# An antibody Fv against Phage Tail Protein X

The target is Phage Tail Protein X from *Pseudovibrio*, or possibly one domain of it.

Target sequence: MSTKITVTGEGITLDLLLVRVHGWKGQDLITEALSLNPGIAAEGALLTAGREVLIPDMPSETTTTPEPTIDLFG

Starting Fv, with each chain numbered sequentially: VH: QVQLVQSGAEVRKPGASVKVSCKASGDSFSKYVYSWVRQAPGQGLEWMGSIILSFRHTAYAQKFQGRVTITADESTSTAYMELSSLRSEDTAIYYCARAGQDSLTADSWGKGTLVTVSS VL: DIQMTQSPSTLSASIGDRVTITCRASEGIYNLLAWYQQKPGKAPKLLIYKASTLQSGAPSRFSGSGSGTDFTLTISSLQPDDFATYYCQQVLSNPETFGGGTKLEIK

A model of the two together, with the target as the first chain:
């Protein structure tokens, strides 16, 4: 899942935009963001105003255990 | 959980520089985003710039272009803001603030540092 | 720069009133908006981030709504502790602009 954000203003880099959307943990998404936006790294560090950027969602906490669990000892 | 301890009040003459410090107590200083916001007497809040510590990336308001430098020293868990070529209009309380986990909005604030610029 | 226009600039209200403060962005900012409360001589305190998410520790009588350009902070039943100045801030672009503030006074 991703959110489309159009760059506004100047001095915007992909890492800054990730942090703006997700807070400091957005830094962990840089590799996924690069894969969602082919060619963005070749455009230089500063993003041009008007550039559309796909921002990955934070990974949800998904458990592989059954949910909800009923405590039968209870 | 984090406390942001700022350096004490400063008095400067026009044309001088000032460097304000902001020491973070707590863990993981290098993972956070720190911002500097000022407030002139009787006025509103004005964002000056931010530093993303893990990438060493800084962003500045164009209004302060060429006059403001934001840095950090991870060994002392301290962020700094230096403002040069001071004018009387720079008289203000200077706040440091740390962004929360879920957004770039500041969820922890220092108490502020009064900088007075007068001849 | 994205300009943030707050209204009203001053609001007089009585304890128990429902209070609404608005903030308008000059460009779309999605939900990247925060609300702060500031009392005289104190640093600002975050109340709401991402337009509608209540900050941990903020009283539940505060709520935020809106997206795009039009945003609202609501205090459902005004308490004595709520007389303060309120600021919105957009965090989409440089500079991360604050609104001009709304001073909430006792009637």
């Amino acid at each position: 899942m991703s959110t489309k954000i159009t760059v506004t203003g100047e001095g915007i880099t992909l890492d800054l935009l990730l942090v703006r959307v997700h807070g400091w943990k957005g830094q962990d998404l840089i590799t996924e963001a690069l894969s969602l936006n082919p060619g963005i790294a070749a455009e230089g560090a500063l993003l041009t105003a008007g550039r559309e950027v796909l921002i990955p969602d934070m990974p949800s906490e998904t458990t592989t255990t059954p949910e909800p669990t009923i405590d039968l000892f209870g | 959980q984090v406390q942001l301890v700022q350096s004490g009040a400063e008095v400067r003459k026009p044309g001088a520089s000032v460097k304000v410090s902001c020491k973070a107590s707590g863990d993981s200083f290098s993972k956070y985003v720190y911002s500097w916001v000022r407030q002139a007497p009787g006025q509103g809040l004005e964002w000056m710039g931010s530093i993303i510590l893990s990438f060493r990336h800084t962003a500045y308001a164009q209004k302060f272009q060429g006059r403001v430098t934001i840095t950090a020293d991870e060994s002392t868990s301290t962020a700094y803001m230096e403002l040069s070529s001071l004018r009387s209009e720079d008289t203000a309380i200077y706040y440091c603030a740390r962004a929360g986990q879920d957004s770039l909005t500041a969820d922890s604030w220092g108490k502020g540092t009064l900088v007075t610029v007068s001849s | 720069d994205i300009q943030m226009t707050q209204s009203p600039s001053t609001l007089s209200a009585s304890i128990g009133d429902r209070v609404t403060i608005t903030c308008r962005a000059s460009e779309g900012i999605y939900n990247l908006l925060a609300w702060y409360q500031q009392k005289p001589g104190k640093a600002p305190k975050l109340l709401i981030y991402k337009a509608s998410t209540l900050q941990s520790g903020a009283p539940s009588r505060f709520s935020g709504s809106g997206s795009g350009t039009d945003f609202t902070l609501t205090i459902s039943s005004l308490q004595p502790d709520d007389f303060a100045t309120y600021y919105c801030q957009q965090v989409l672009s440089n500079p991360e602009t604050f609104g001009g503030g709304t001073k909430l006074e006792i009637k």

Every structure and every change in binding described here is a prediction, not a measurement.

## The heavy-chain loops around target W24

Trial 1 combines heavy-chain Y32H + I52G with light-chain V91D. Y32 rests against target W24, I52 against target L16, V19 and Q27, and the V91 backbone hydrogen-bonds to target R20. Predicted affinity is essentially unchanged, so the starting design remains the current lead. H32 only grazes W24, G52 has no stable contact, and D91 keeps the backbone bond. The pose shifts and heavy-chain G100 gains a backbone hydrogen bond to W24, perhaps offsetting the lost packing.

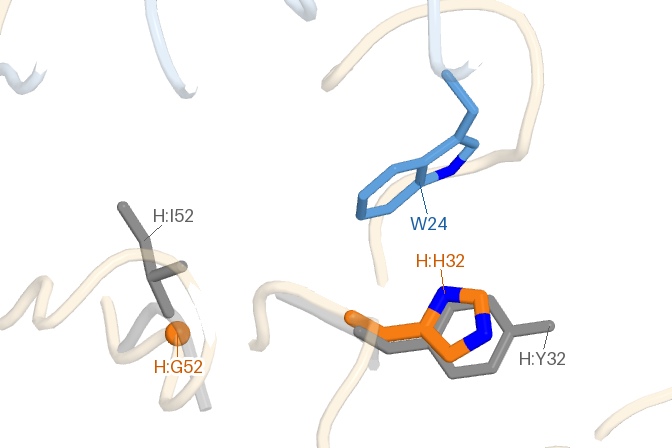
Heavy-chain I52G + Y32H near target W24, with the old binder overlaid on the new pose (old side chains gray, new ones orange, target residues blue). Dashes in these pictures mark polar contacts in a single prediction; a bond that most other predictions lack is treated as absent in the text.

Trial 2 makes heavy-chain Q101E, at a residue lying against target W24 and K25. Computed binding holds steady, and the mutation is not kept. In a shifted pose, E101 packs on W24 and bonds with it backbone to backbone. Light-chain packing gained at target T3 and I5 may balance contacts lost at target Q27 and T6.

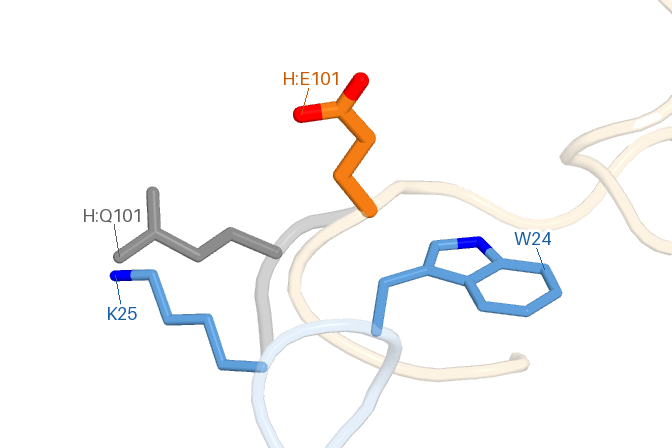
Heavy-chain Q101E beside target W24 and K25.

In trial 3, heavy-chain V33I + G100R replaces a valine touching target V19 and W24 and a glycine skimming target G23 and W24. Predicted affinity falls sharply, and no reliable pose emerges. Both residues grow, so crowding is plausible, though neither can be blamed individually.

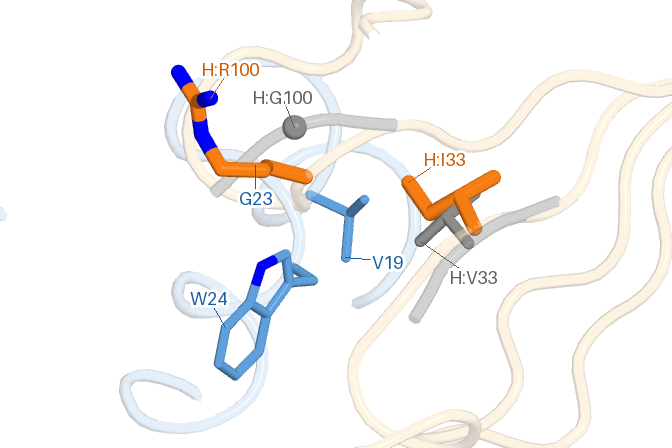
Heavy-chain V33I + G100R overlaid on the earlier pose, with target V19, G23 and W24.

Trial 4 tests heavy-chain I52T + D102S. I52 sits against target L16, V19 and Q27, while D102 brushes target V21, H22 and G23. This variant is less likely to bind, by the model, and its placement is uncertain. Threonine may suit the hydrophobic patch poorly, but glycine was tolerated there in trial 1, so D102S could matter as much.

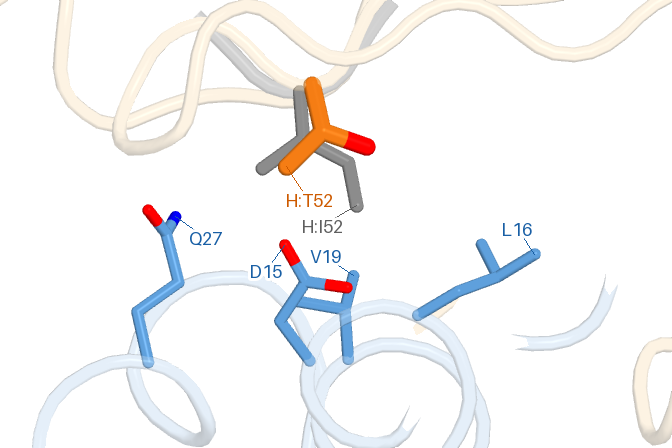
Heavy-chain I52T overlaid on the earlier pose, with target D15, L16, V19 and Q27.

## CDR-H2, CDR-H3 and light-chain position 91

Trial 5 pairs heavy-chain H57Y with light-chain V91S. H57 touches target T13, and V91 makes its backbone bond to target R20. Computed binding goes up, making this the current lead. Y57 packs against target G11 and L16 and hydrogen-bonds to the G11 backbone, while light-chain Y30 picks up target T3. S91 now hardly reaches R20. Tyrosine's longer reach and hydroxyl are the likelier explanation, although the pair is never separated.

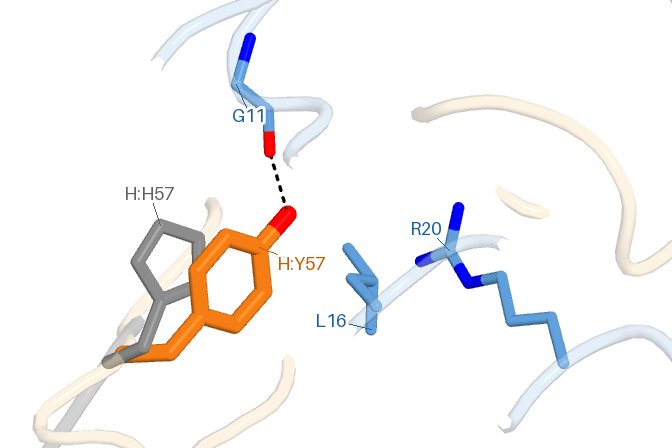
Heavy-chain H57Y with target G11, L16 and R20, the old binder overlaid on the new pose.

Trial 6 introduces heavy-chain S54L + A99D and light-chain S91D. S54 grazes target W24, S91 grazes target R20, and A99 has no lasting contact. The combination is expected to reduce affinity greatly, and the complex cannot be placed with confidence. Aspartate at 91 was tolerated in trial 1, so suspicion leans toward leucine's bulk or a charge at 99 disturbing CDR-H3.

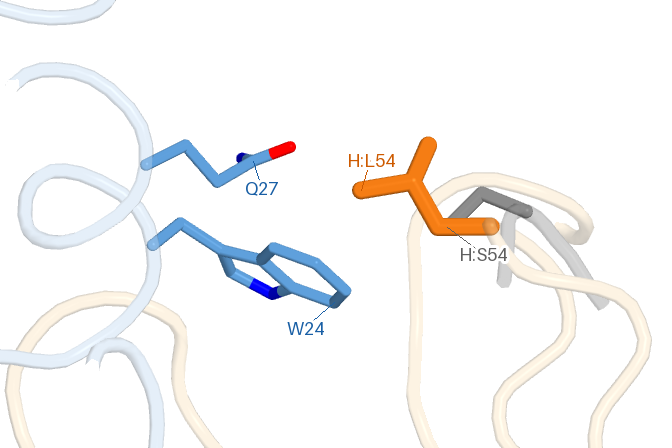
Heavy-chain S54L overlaid on the earlier pose, with target W24 and Q27.

Trial 7 is heavy-chain K31L + S103P + L104N. The K31 backbone bonds to target W24, S103 lightly touches target G23, and L104 covers target V19 and G23. Predicted affinity falls, with no dependable pose. Asparagine may be too polar for V19, or proline may distort the loop.

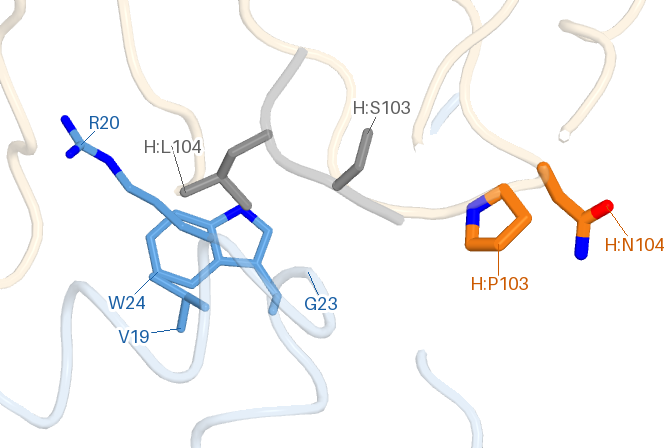
Heavy-chain L104N + S103P overlaid on the earlier pose, with target V19, R20, G23 and W24.

## Heavy-chain F55 and the target's helical face

Trial 8 joins heavy-chain G26F + F55I to light-chain S91D. G26 makes no regular contact and S91 only skims target R20, whereas F55 lies across target D15, L16, V19, W24 and Q27. Computed binding goes down, and the pose is unresolved. Isoleucine may not cover what the flat ring does, but its companions cloud the interpretation.

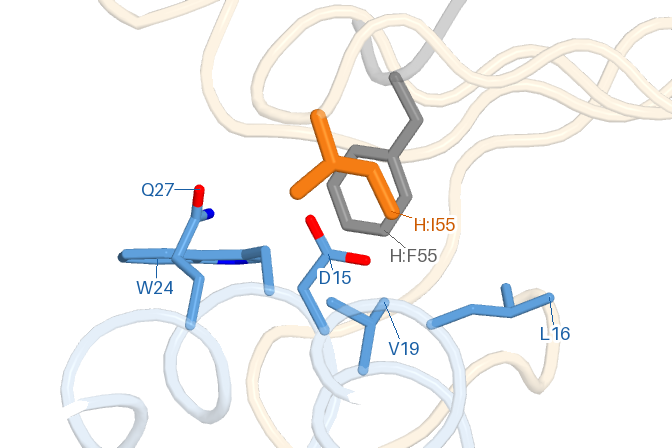
Heavy-chain F55I with target D15, L16, V19, W24 and Q27.

Trial 9 changes that same ring alone, with heavy-chain F55K. The variant is far less likely to bind, by the model, and has no trustworthy pose. Although target D15 offers an opposite charge, the hydrophobic surface of target L16, V19 and W24 probably matters more.

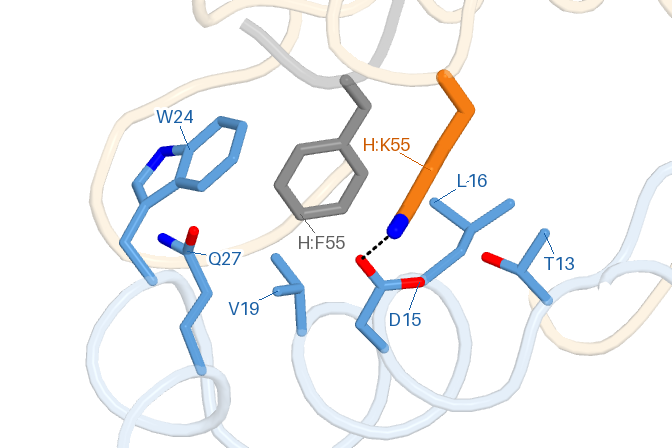
Heavy-chain F55K with target T13, D15, L16, V19, W24 and Q27.

In trial 10, heavy-chain K31F + F55R replaces the ring again, along with the lysine whose backbone bonds to target W24. Predicted affinity falls steeply, and the binding geometry is uncertain. This fits the lysine result at 55, though K31F may contribute.

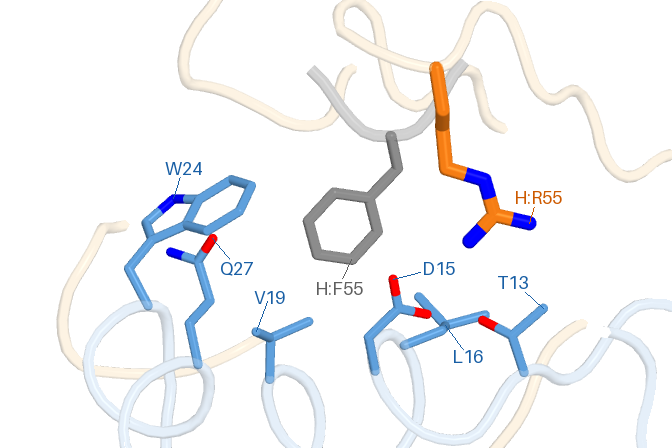
Heavy-chain F55R overlaid on the earlier pose, with target T13, D15, L16, V19, W24 and Q27.

Trial 11, heavy-chain F55H, puts a different aromatic ring on this patch. Computed binding goes down a long way, again without a credible pose. Histidine is smaller and more polar, so the series suggests that this site needs a ring both broad and nonpolar. The design from trial 5 remains the current lead.

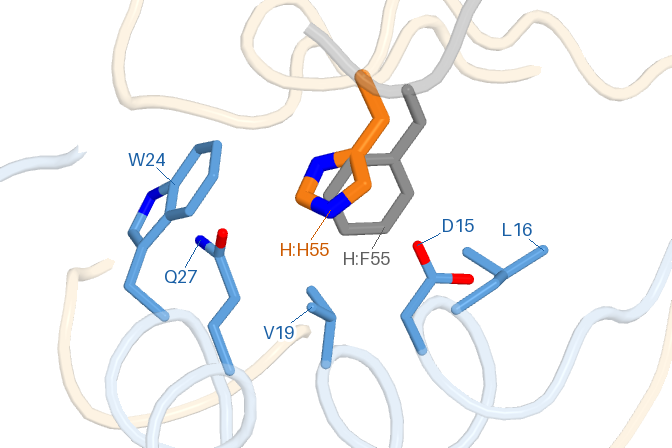
Heavy-chain F55H with target D15, L16, V19, W24 and Q27.

## CDR-L1, CDR-L3 and the neighboring CDR-H3

Trial 12 combines heavy-chain L104V with light-chain E96P. L104 contacts target V19 and G23, and E96 packs against target R20 and forms a salt bridge with it. A large fall in affinity is predicted, and no pose is convincing. Proline cannot make that salt bridge and valine has less reach than leucine, so either loss could be responsible.

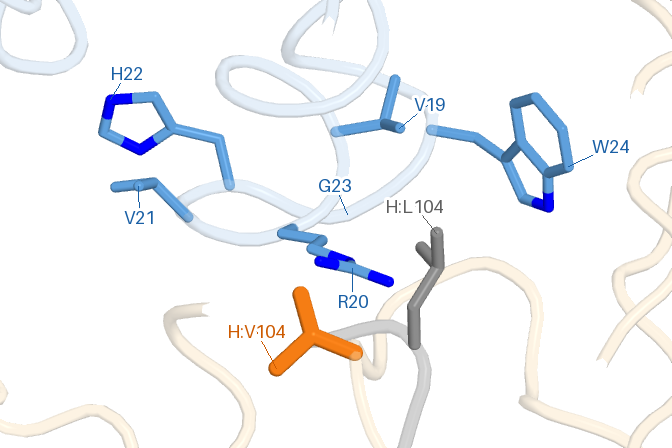
Heavy-chain L104V overlaid on the earlier pose, with target V19, R20, V21, H22, G23 and W24.

Trial 13 makes light-chain E27F, where glutamate just brushes target T8. Predicted affinity rises, and the variant becomes the current lead. F27 packs against target T6 and T8, and light-chain S91 gains a backbone bond to target R20. Threonines carry methyl groups, which plausibly suit a nonpolar ring better than a carboxylate.

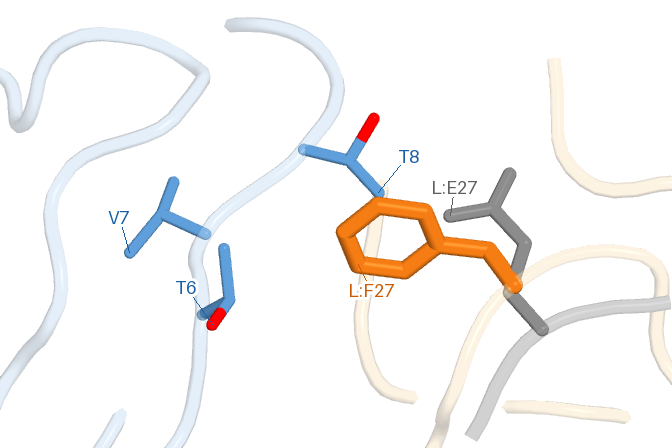
Light-chain E27F beside target T6, V7 and T8.

Trial 14, light-chain F27Y, adds a hydroxyl to the ring resting on target T6 and T8. This is expected to reduce affinity, so F27 stays. Y27 touches the same threonines, and the local contacts do not explain the result. Farther away, heavy-chain Q101 loses a backbone bond with target W24, and heavy-chain L104 trades target R20 for G23.

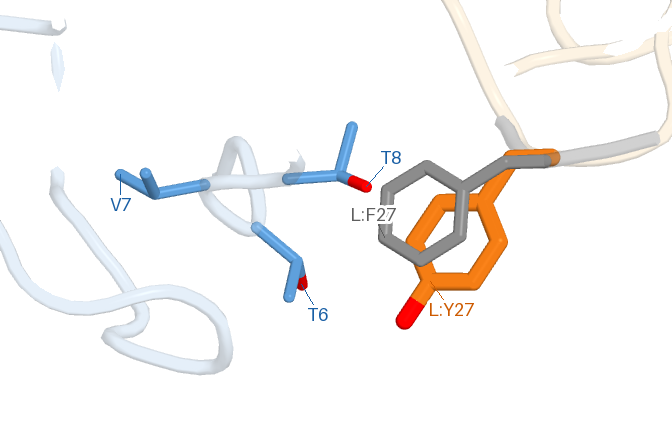
Light-chain F27Y beside target T6, V7 and T8.

Trial 15 brings together heavy-chain A99G + Q101E and light-chain L92I. A99 has no consistent contact, Q101 bonds to the backbone of target W24 and touches target F73, and the L92 backbone bonds to target R20. Computed binding goes up, and all three mutations enter the current lead. I92 keeps the R20 bond and adds packing on target I5. G99 still makes no stable contact, E101 only grazes W24, and heavy-chain V33, F55 and Y57 each lose some packing. The isoleucine contact is an appealing explanation, especially as Q101E alone was neutral earlier, but G99 could also help by adjusting the loop.

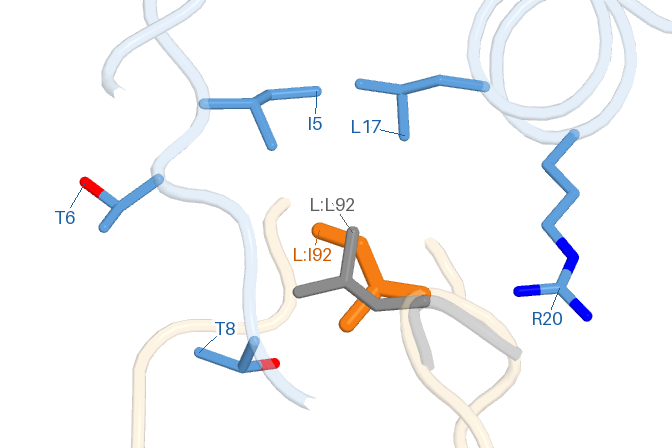
Light-chain L92I with target I5, T6, T8, L17 and R20.

Trial 16 tests heavy-chain G100L + L104E with light-chain S93H. The G100 backbone bonds to target W24, L104 packs on target V19 and W24, and S93 touches target T8. By the model, binding becomes much less likely, and the pose is unreliable. Added bulk at 100 or a charge against hydrophobic residues could explain it, and S93H cannot be ruled out.

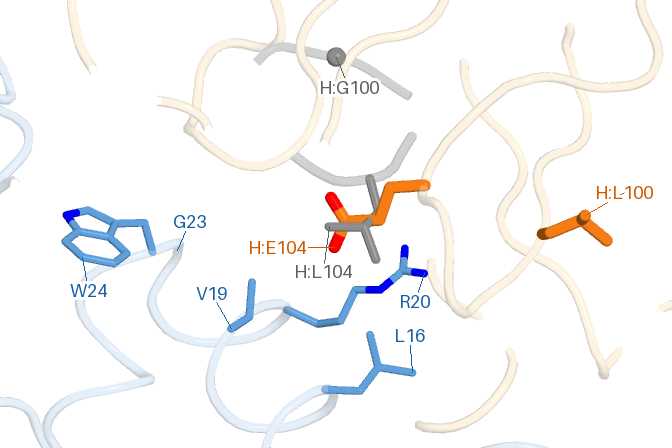
Heavy-chain L104E + G100L with target L16, V19, R20, G23 and W24.

## The whole interface

The best design comes from trial 15 and carries heavy-chain H57Y + A99G + Q101E and light-chain E27F + V91S + L92I. Its predicted affinity is far above that of the starting Fv, with moderate confidence in the modelled interface.

Final sequence: VH: QVQLVQSGAEVRKPGASVKVSCKASGDSFSKYVYSWVRQAPGQGLEWMGSIILSFRYTAYAQKFQGRVTITADESTSTAYMELSSLRSEDTAIYYCARGGEDSLTADSWGKGTLVTVSS VL: DIQMTQSPSTLSASIGDRVTITCRASFGIYNLLAWYQQKPGKAPKLLIYKASTLQSGAPSRFSGSGSGTDFTLTISSLQPDDFATYYCQQSISNPETFGGGTKLEIK

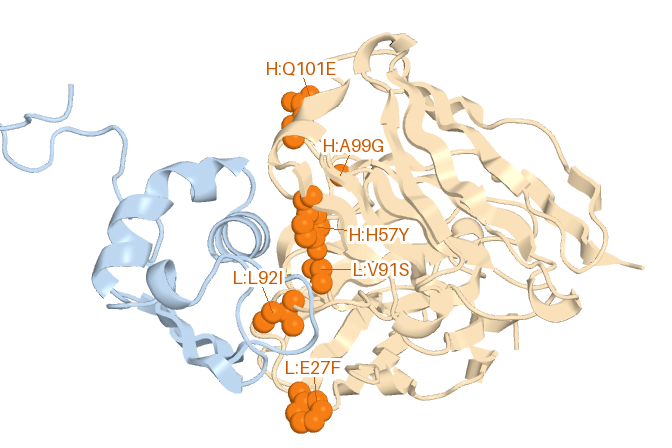
The final complex, with the target pale blue, the binder pale orange and side chains that differ from the start as orange spheres.

The predictions favor hydrophobic cover over target V19 and W24, supplied by heavy-chain F55 and L104, with I52 also on W24. Phenylalanine at 55 has the firmest support. Beside it, they favor a heavy-chain tyrosine at 57 that reaches target L16 and the G11 backbone, and a glycine at 100 whose backbone bonds to W24.

Target R20 is the polar anchor, held by an acidic side chain at light-chain 96, an amide at 94 and the backbones of 91 and 92. Light-chain Y30, L32 and I92 provide aromatic and aliphatic packing across target T3, I5 and V21. Phenylalanine is favored over glutamate or tyrosine at light-chain 27, although it is not among the final model's main contacts.

The predictions argue most clearly against lysine or histidine at heavy-chain 55. They also discourage bulk at heavy-chain 100, shorter or polar residues at heavy-chain 104, and removing the light-chain E96 salt bridge, though each of those was tested only alongside other mutations.